# Mutating a nanobody against a thioredoxin family protein

Target, a thioredoxin family protein from Nitrobacteraceae: MSNLFSKVVLAAGLLLVSSIAQAAQPFSADGFQAAQRANKSILVDVTAPWCPTCKAQRPVIAALEKSNPQLVVMEIDFDTSKDLLRKFGVQTQSTLIVYKGDKEVGRSTGVTDATAVSNMVKKAL

Starting nanobody, numbered sequentially along the chain: QVQLVESGGGLVQAEGSLRLSCLVSGDLFSISALGWYRQAPGKQREFVARIMDDGETKYADSVRGRFTISKDNSKKTLYLQMGSLQPEDTAVYYCRLMNDNSYWGQGTQVTVSS

Every structure and outcome here comes from computer prediction, and none has been measured in the lab.

## 1. What do Lys58→Pro and Arg96→Lys do to the starting nanobody?

The mutant is expected to be a much weaker binder. In the parent sequence, Lys58 of CDR2 forms a salt bridge with target Asp77 and rests against Thr80, while Arg96 of CDR3 grazes target Trp50 and Asp79. The mutant cannot be placed reliably on the target. Proline may strain the backbone, or lysine may be a poor substitute for arginine's flat guanidinium group.

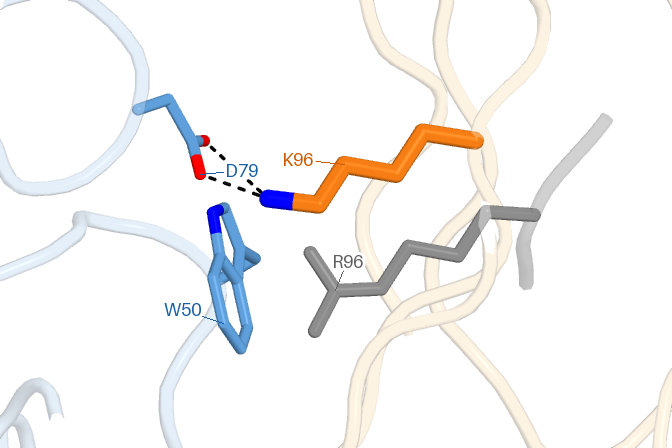
Arg96→Lys beside target Trp50 and Asp79, with the old side chain gray, the new one orange and target residues blue. Throughout, dashed lines are the polar contacts of just the one model drawn; the text counts only contacts that most of the models share.

## 2. How does CDR3 respond to Arg96→Met and Asn99→Gly?

This mutant underperforms badly in silico. Both original residues touch the target only lightly, Asn99 at Trp50, Pro52 and Gln93, yet no dependable complex emerges without them. Removing a charge and adding a flexible glycine might unsettle the loop.

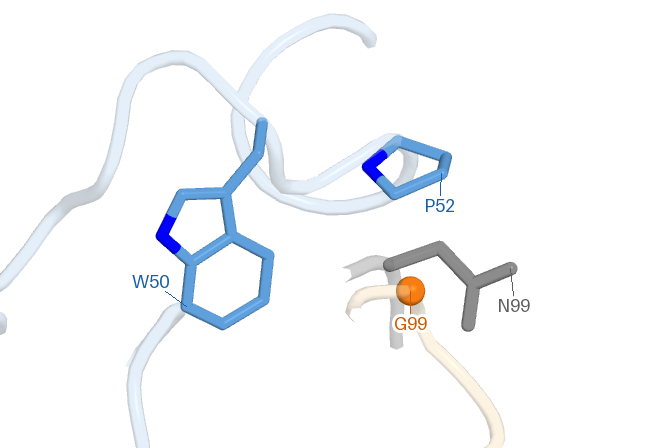
Asn99→Gly near target Trp50 and Pro52.

## 3. What follows from Tyr59→Phe and Asp100→Ser?

A weaker binder is expected. Tyr59 in CDR2 has no consistent contact with the target, but Asp100 in CDR3 lies against target Pro52 and Thr53 and hydrogen-bonds to Thr53, including its backbone. The mutant's placement is uncertain. Serine is shorter and uncharged, so it plausibly fails to keep those bonds, though Phe59 could contribute too.

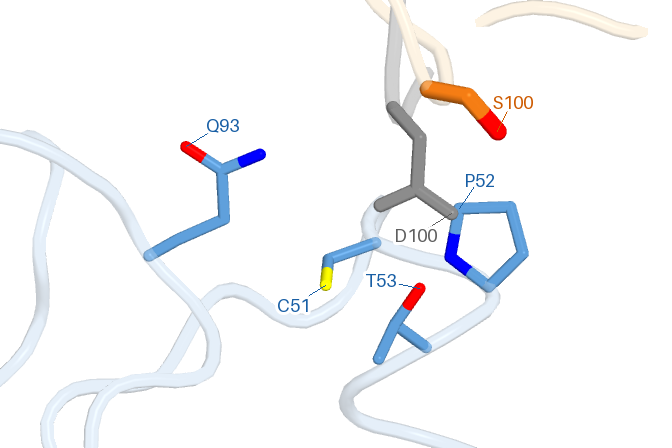
Asp100→Ser with target Cys51, Pro52, Thr53 and Gln93.

## 4. What happens with Ser30→Thr and Asn99→Thr?

The mutant outperforms the parent sequence in silico and takes its place. Position 30 in CDR1 makes no lasting target contact with either residue. Thr99 still brushes target Trp50 but no longer reaches Pro52 or Gln93, and the hydrogen bond from framework Tyr37 to target Asp79 disappears. These contacts do not explain the gain, which cannot be assigned to either threonine.

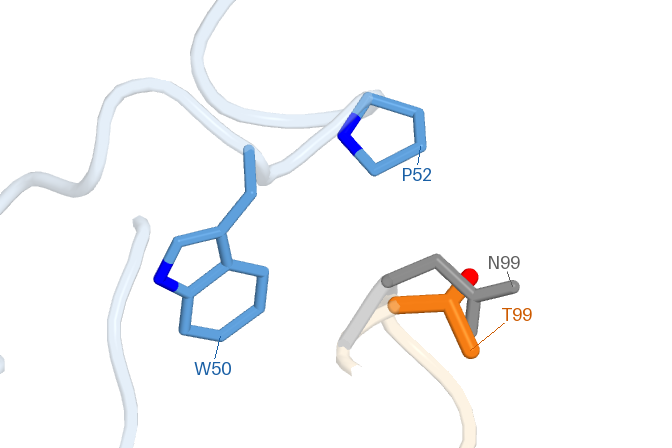
Asn99→Thr near target Trp50 and Pro52.

## 5. How does the nanobody fare with Lys58→Gly and Thr99→Tyr?

It is expected to be a far weaker binder. Glycine removes the side chain that met target Asp77 and Thr80, and tyrosine puts a large ring where threonine only skimmed target Trp50. No clear binding arrangement is predicted. A looser CDR2 backbone or crowding in CDR3 could be responsible.

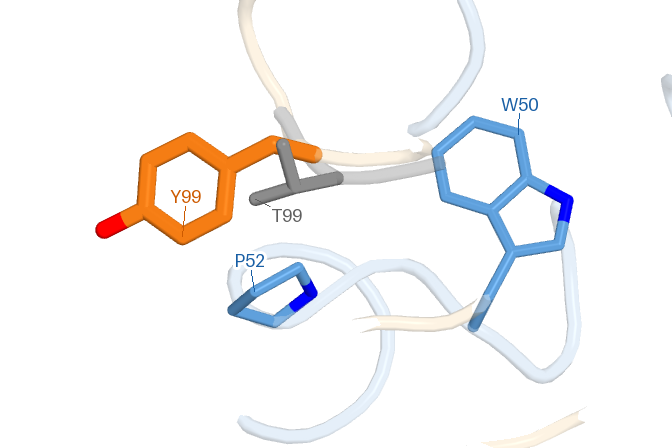
Thr99→Tyr near target Trp50 and Pro52.

## 6. What about Lys58→Asp with Thr99→Ser?

The two sequences perform about equally in silico, and the parent sequence is retained. Asp58 still rests on target Thr80, but it puts a negative charge near target Asp77 in place of the salt bridge. Ser99 keeps a slight contact with target Trp50. Tolerance of this charge reversal suggests that the Lys58 salt bridge is dispensable, and so is unlikely to account for the earlier losses alone.

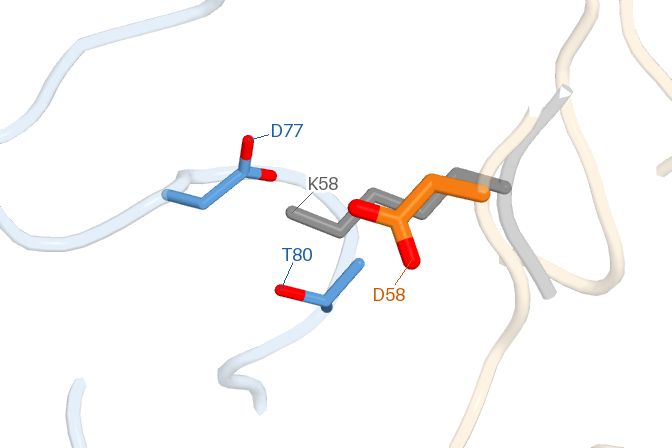
Lys58→Asp beside target Asp77 and Thr80.

## 7. What is the effect of Arg50→Lys and Asp100→Leu?

The mutant falls far short of the parent sequence in silico. Binder Arg50, in CDR2, lies against target Pro49 and forms salt bridges with Asp77 and Asp79. Lysine keeps the charge but may not span both carboxylates, and leucine's side chain cannot reproduce the hydrogen bonds from Asp100 to target Thr53. Either change could explain why the model finds no reliable fit.

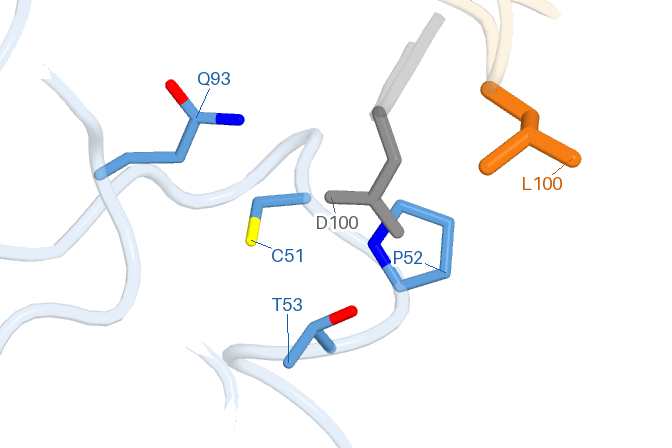
Asp100→Leu, overlaid on the parent's pose, with target Cys51, Pro52, Thr53 and Gln93.

## 8. How do Arg50→Pro and Lys58→His affect CDR2?

Together they are expected to make a much weaker binder. Both original side chains pair with target Asp77, and Arg50 also reaches Asp79. Proline has no charge and histidine is mostly neutral, so this acidic patch probably goes without a partner. Proline may also distort the binder's strand, and the resulting complex is poorly defined.

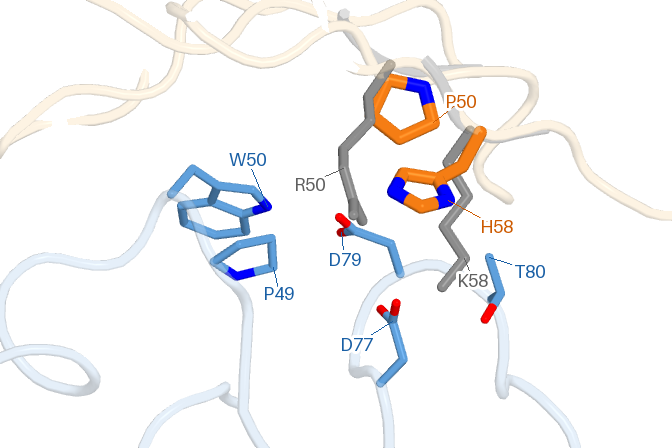
Arg50→Pro and Lys58→His, overlaid on the parent's pose, with target Pro49, Trp50, Asp77, Asp79 and Thr80.

## 9. What comes of Arg50→Thr and Met98→Ile?

In silico, the mutant underperforms by a wide margin. Threonine is short and neutral, unsuited to bridging target Asp77 and Asp79. Met98 in CDR3 lies against target Trp50, and isoleucine, though also hydrophobic, branches near the backbone and may follow the ring less well. Without a trustworthy model of the complex, both explanations remain inferences.

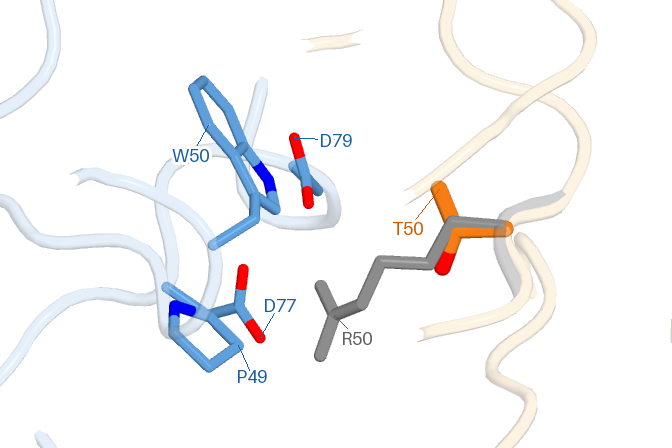
Arg50→Thr, overlaid on the parent's pose, with target Pro49, Trp50, Asp77 and Asp79.

## 10. How are Lys58→Leu and Arg96→Phe received?

The expected result is a far weaker binder. Both mutations replace a positive residue with a hydrophobic one. In the current parent sequence, Lys58 meets target Asp77 and Thr80, and Arg96 sits against target Trp50. The mutant has no convincing placement. Since position 58 has already tolerated losing its positive charge, suspicion leans toward Arg96, although leucine may itself fit badly.

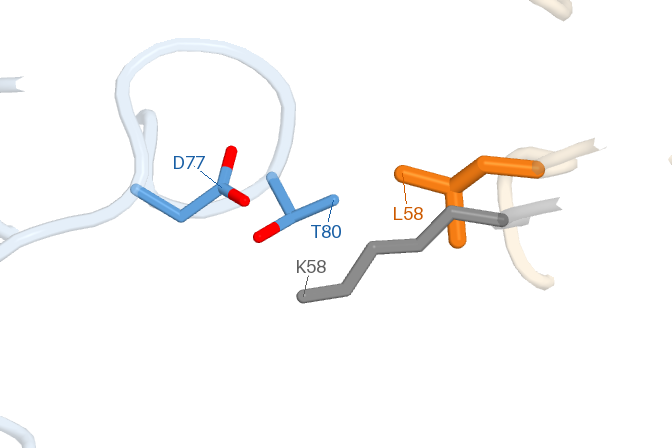
Lys58→Leu beside target Asp77 and Thr80.

## 11. What do Met98→Val and Asp100→Leu do in CDR3?

They cause the mutant to underperform severely in silico. Valine has less reach than the methionine that meets target Trp50, and leucine removes the carboxylate that suits target Thr53. That threonine lies at the start of a helix, where exposed backbone NH groups often favor an acidic partner. The loop may lose both holds, and its position on the target becomes uncertain.

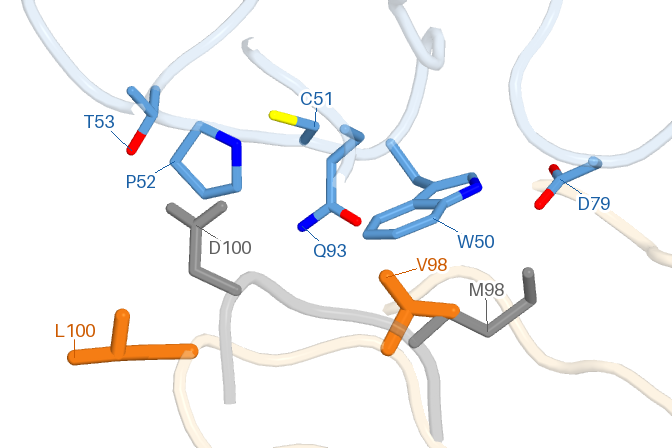
Met98→Val and Asp100→Leu, overlaid on the parent's pose, with target Trp50, Cys51, Pro52, Thr53, Asp79 and Gln93.

## 12. Where do Arg50→Gln and Arg96→Tyr lead?

This mutant is expected to be much weaker as a binder. Glutamine can hydrogen-bond but cannot replace the salt bridges from Arg50 to target Asp77 and Asp79. Tyrosine offers a ring where Arg96 met target Trp50, yet no credible complex forms in the prediction. Losing both positive charges beside an acidic surface is a likely cause.

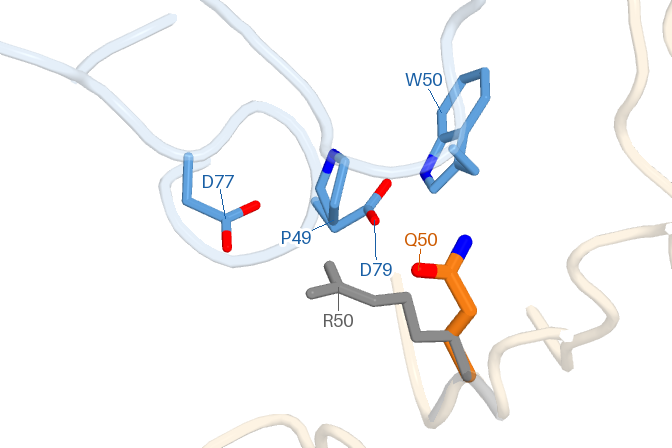
Arg50→Gln, overlaid on the parent's pose, with target Pro49, Trp50, Asp77 and Asp79.

## 13. What changes with Met52→Tyr and Arg96→Leu?

The mutant strongly underperforms in silico. Binder Met52, in CDR2, nestles against target Pro49 and Trp50, and Arg96 also contacts that tryptophan. The model cannot settle on a position for the mutant. A rigid tyrosine may fit less easily than flexible methionine, while leucine lacks the charged group that can lie over an aromatic ring.

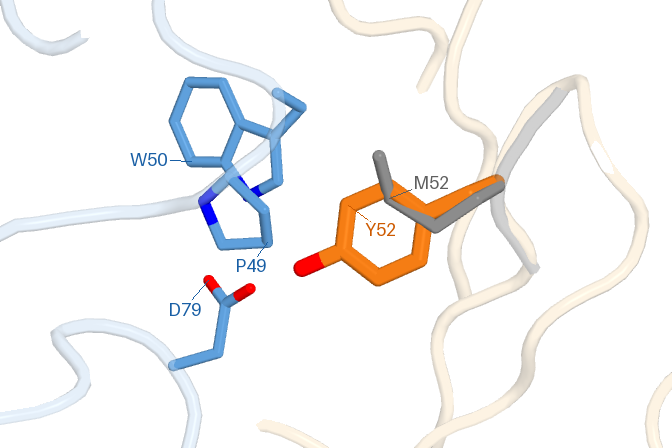
Met52→Tyr, overlaid on the parent's pose, with target Pro49, Trp50 and Asp79.

## 14. What results from Lys58→Ala and Tyr59→Asp?

The mutant is expected to be a stronger binder and becomes the parent sequence. Ala58 gives up the salt bridge to target Asp77 and only grazes Thr80. Position 59 touches target Thr80 lightly both before and after. Neither new residue adds a contact that explains the gain, and their contributions cannot be separated, but the Lys58 salt bridge again appears unnecessary.

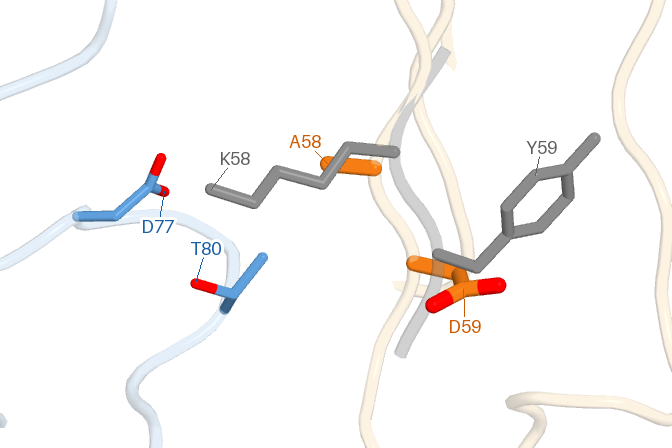
Lys58→Ala and Tyr59→Asp near target Asp77 and Thr80.

## 15. How does the design respond to Met52→Val and Asp59→Trp?

It underperforms the parent sequence in silico. Val52 keeps the contact with target Pro49 but loses Trp50, and Trp59 merely brushes target Thr80, as aspartate did. Elsewhere, framework Glu46 loses its salt bridge to target Lys82, and binder Arg50 no longer lies snugly against target Asp79. Valine seems too short for this site, though the bulky tryptophan may also shift the interface.

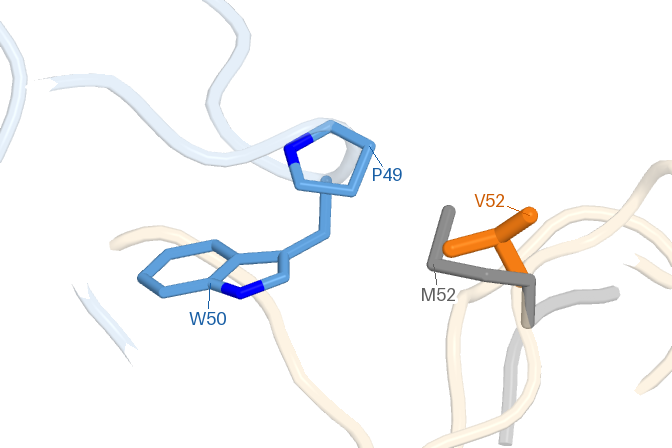
Met52→Val beside target Pro49 and Trp50.

## 16. What happens with Arg50→Asn and Met98→Tyr?

A much weaker binder is the expected outcome. Asparagine lacks the length and charge with which Arg50 engages target Pro49, Asp77 and Asp79. Tyrosine replaces the pliable methionine against target Trp50 with a broad ring. The mutant has no well-supported placement, consistent with lost charge pairing, crowding or both.

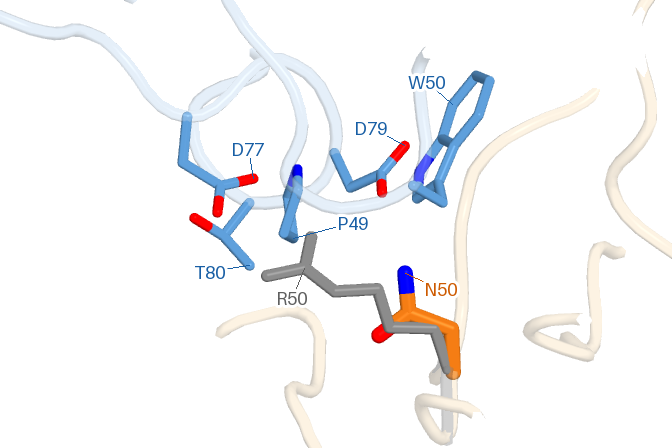
Arg50→Asn, overlaid on the parent's pose, with target Pro49, Trp50, Asp77, Asp79 and Thr80.

## 17. What is the effect of Arg50→Lys with Asp59→Gly?

The mutant underperforms heavily in silico. Asp59 makes only a glancing contact with target Thr80, whereas Arg50 bridges target Asp77 and Asp79. Lysine again gives no reliable complex, this time with Asp100 intact. That suggests arginine's shape matters as well as its charge, although glycine could also loosen CDR2.

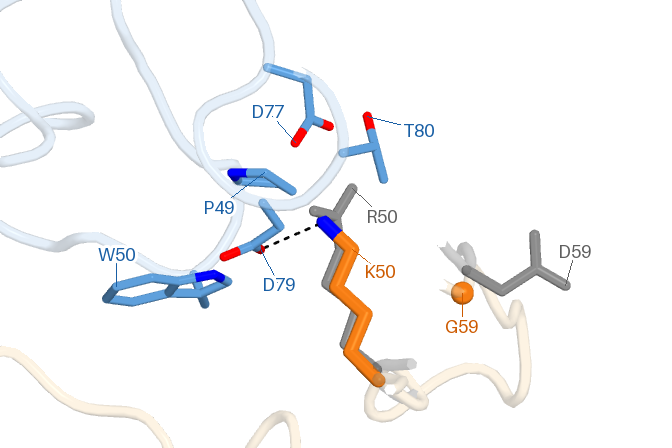
Arg50→Lys and Asp59→Gly with target Pro49, Trp50, Asp77, Asp79 and Thr80.

## Which design comes out best, and what does this target want?

The best design is mutant 14, which carries Ser30→Thr, Lys58→Ala, Tyr59→Asp and Asn99→Thr. It is expected to be a much stronger binder than the starting nanobody, though its modelled interface is only moderately confident.

Its sequence: QVQLVESGGGLVQAEGSLRLSCLVSGDLFTISALGWYRQAPGKQREFVARIMDDGETADADSVRGRFTISKDNSKKTLYLQMGSLQPEDTAVYYCRLMTDNSYWGQGTQVTVSS

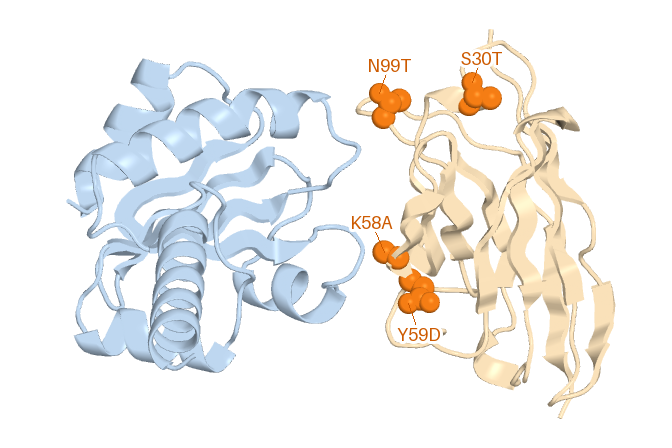
The final complex, with the target pale blue, the binder pale orange and the side chains that differ from the start as orange spheres.

The predictions favor hydrophobic cover for the target's Pro49–Trp50 loop, supplied by binder Ala33, Met52 and Met98, with flexible methionine preferred over the branched or aromatic replacements tried. They also favor matched polar partners: binder Arg50 for target Asp77 and Asp79, binder Asp100 for the helix start at target Pro52 and Thr53, and binder Glu46 for target Lys82. Framework Phe47 adds contact with target Asp79.

Binder positions 58, 59 and 99 have more latitude, with alanine, aspartate and threonine in the best design. Because every mutant carries paired mutations, these preferences are inferred from patterns. Those patterns argue against glycine, proline or new bulk at these edge positions, and against replacing binder Arg50, Met52, Arg96, Met98 or Asp100, even with lysine in place of arginine.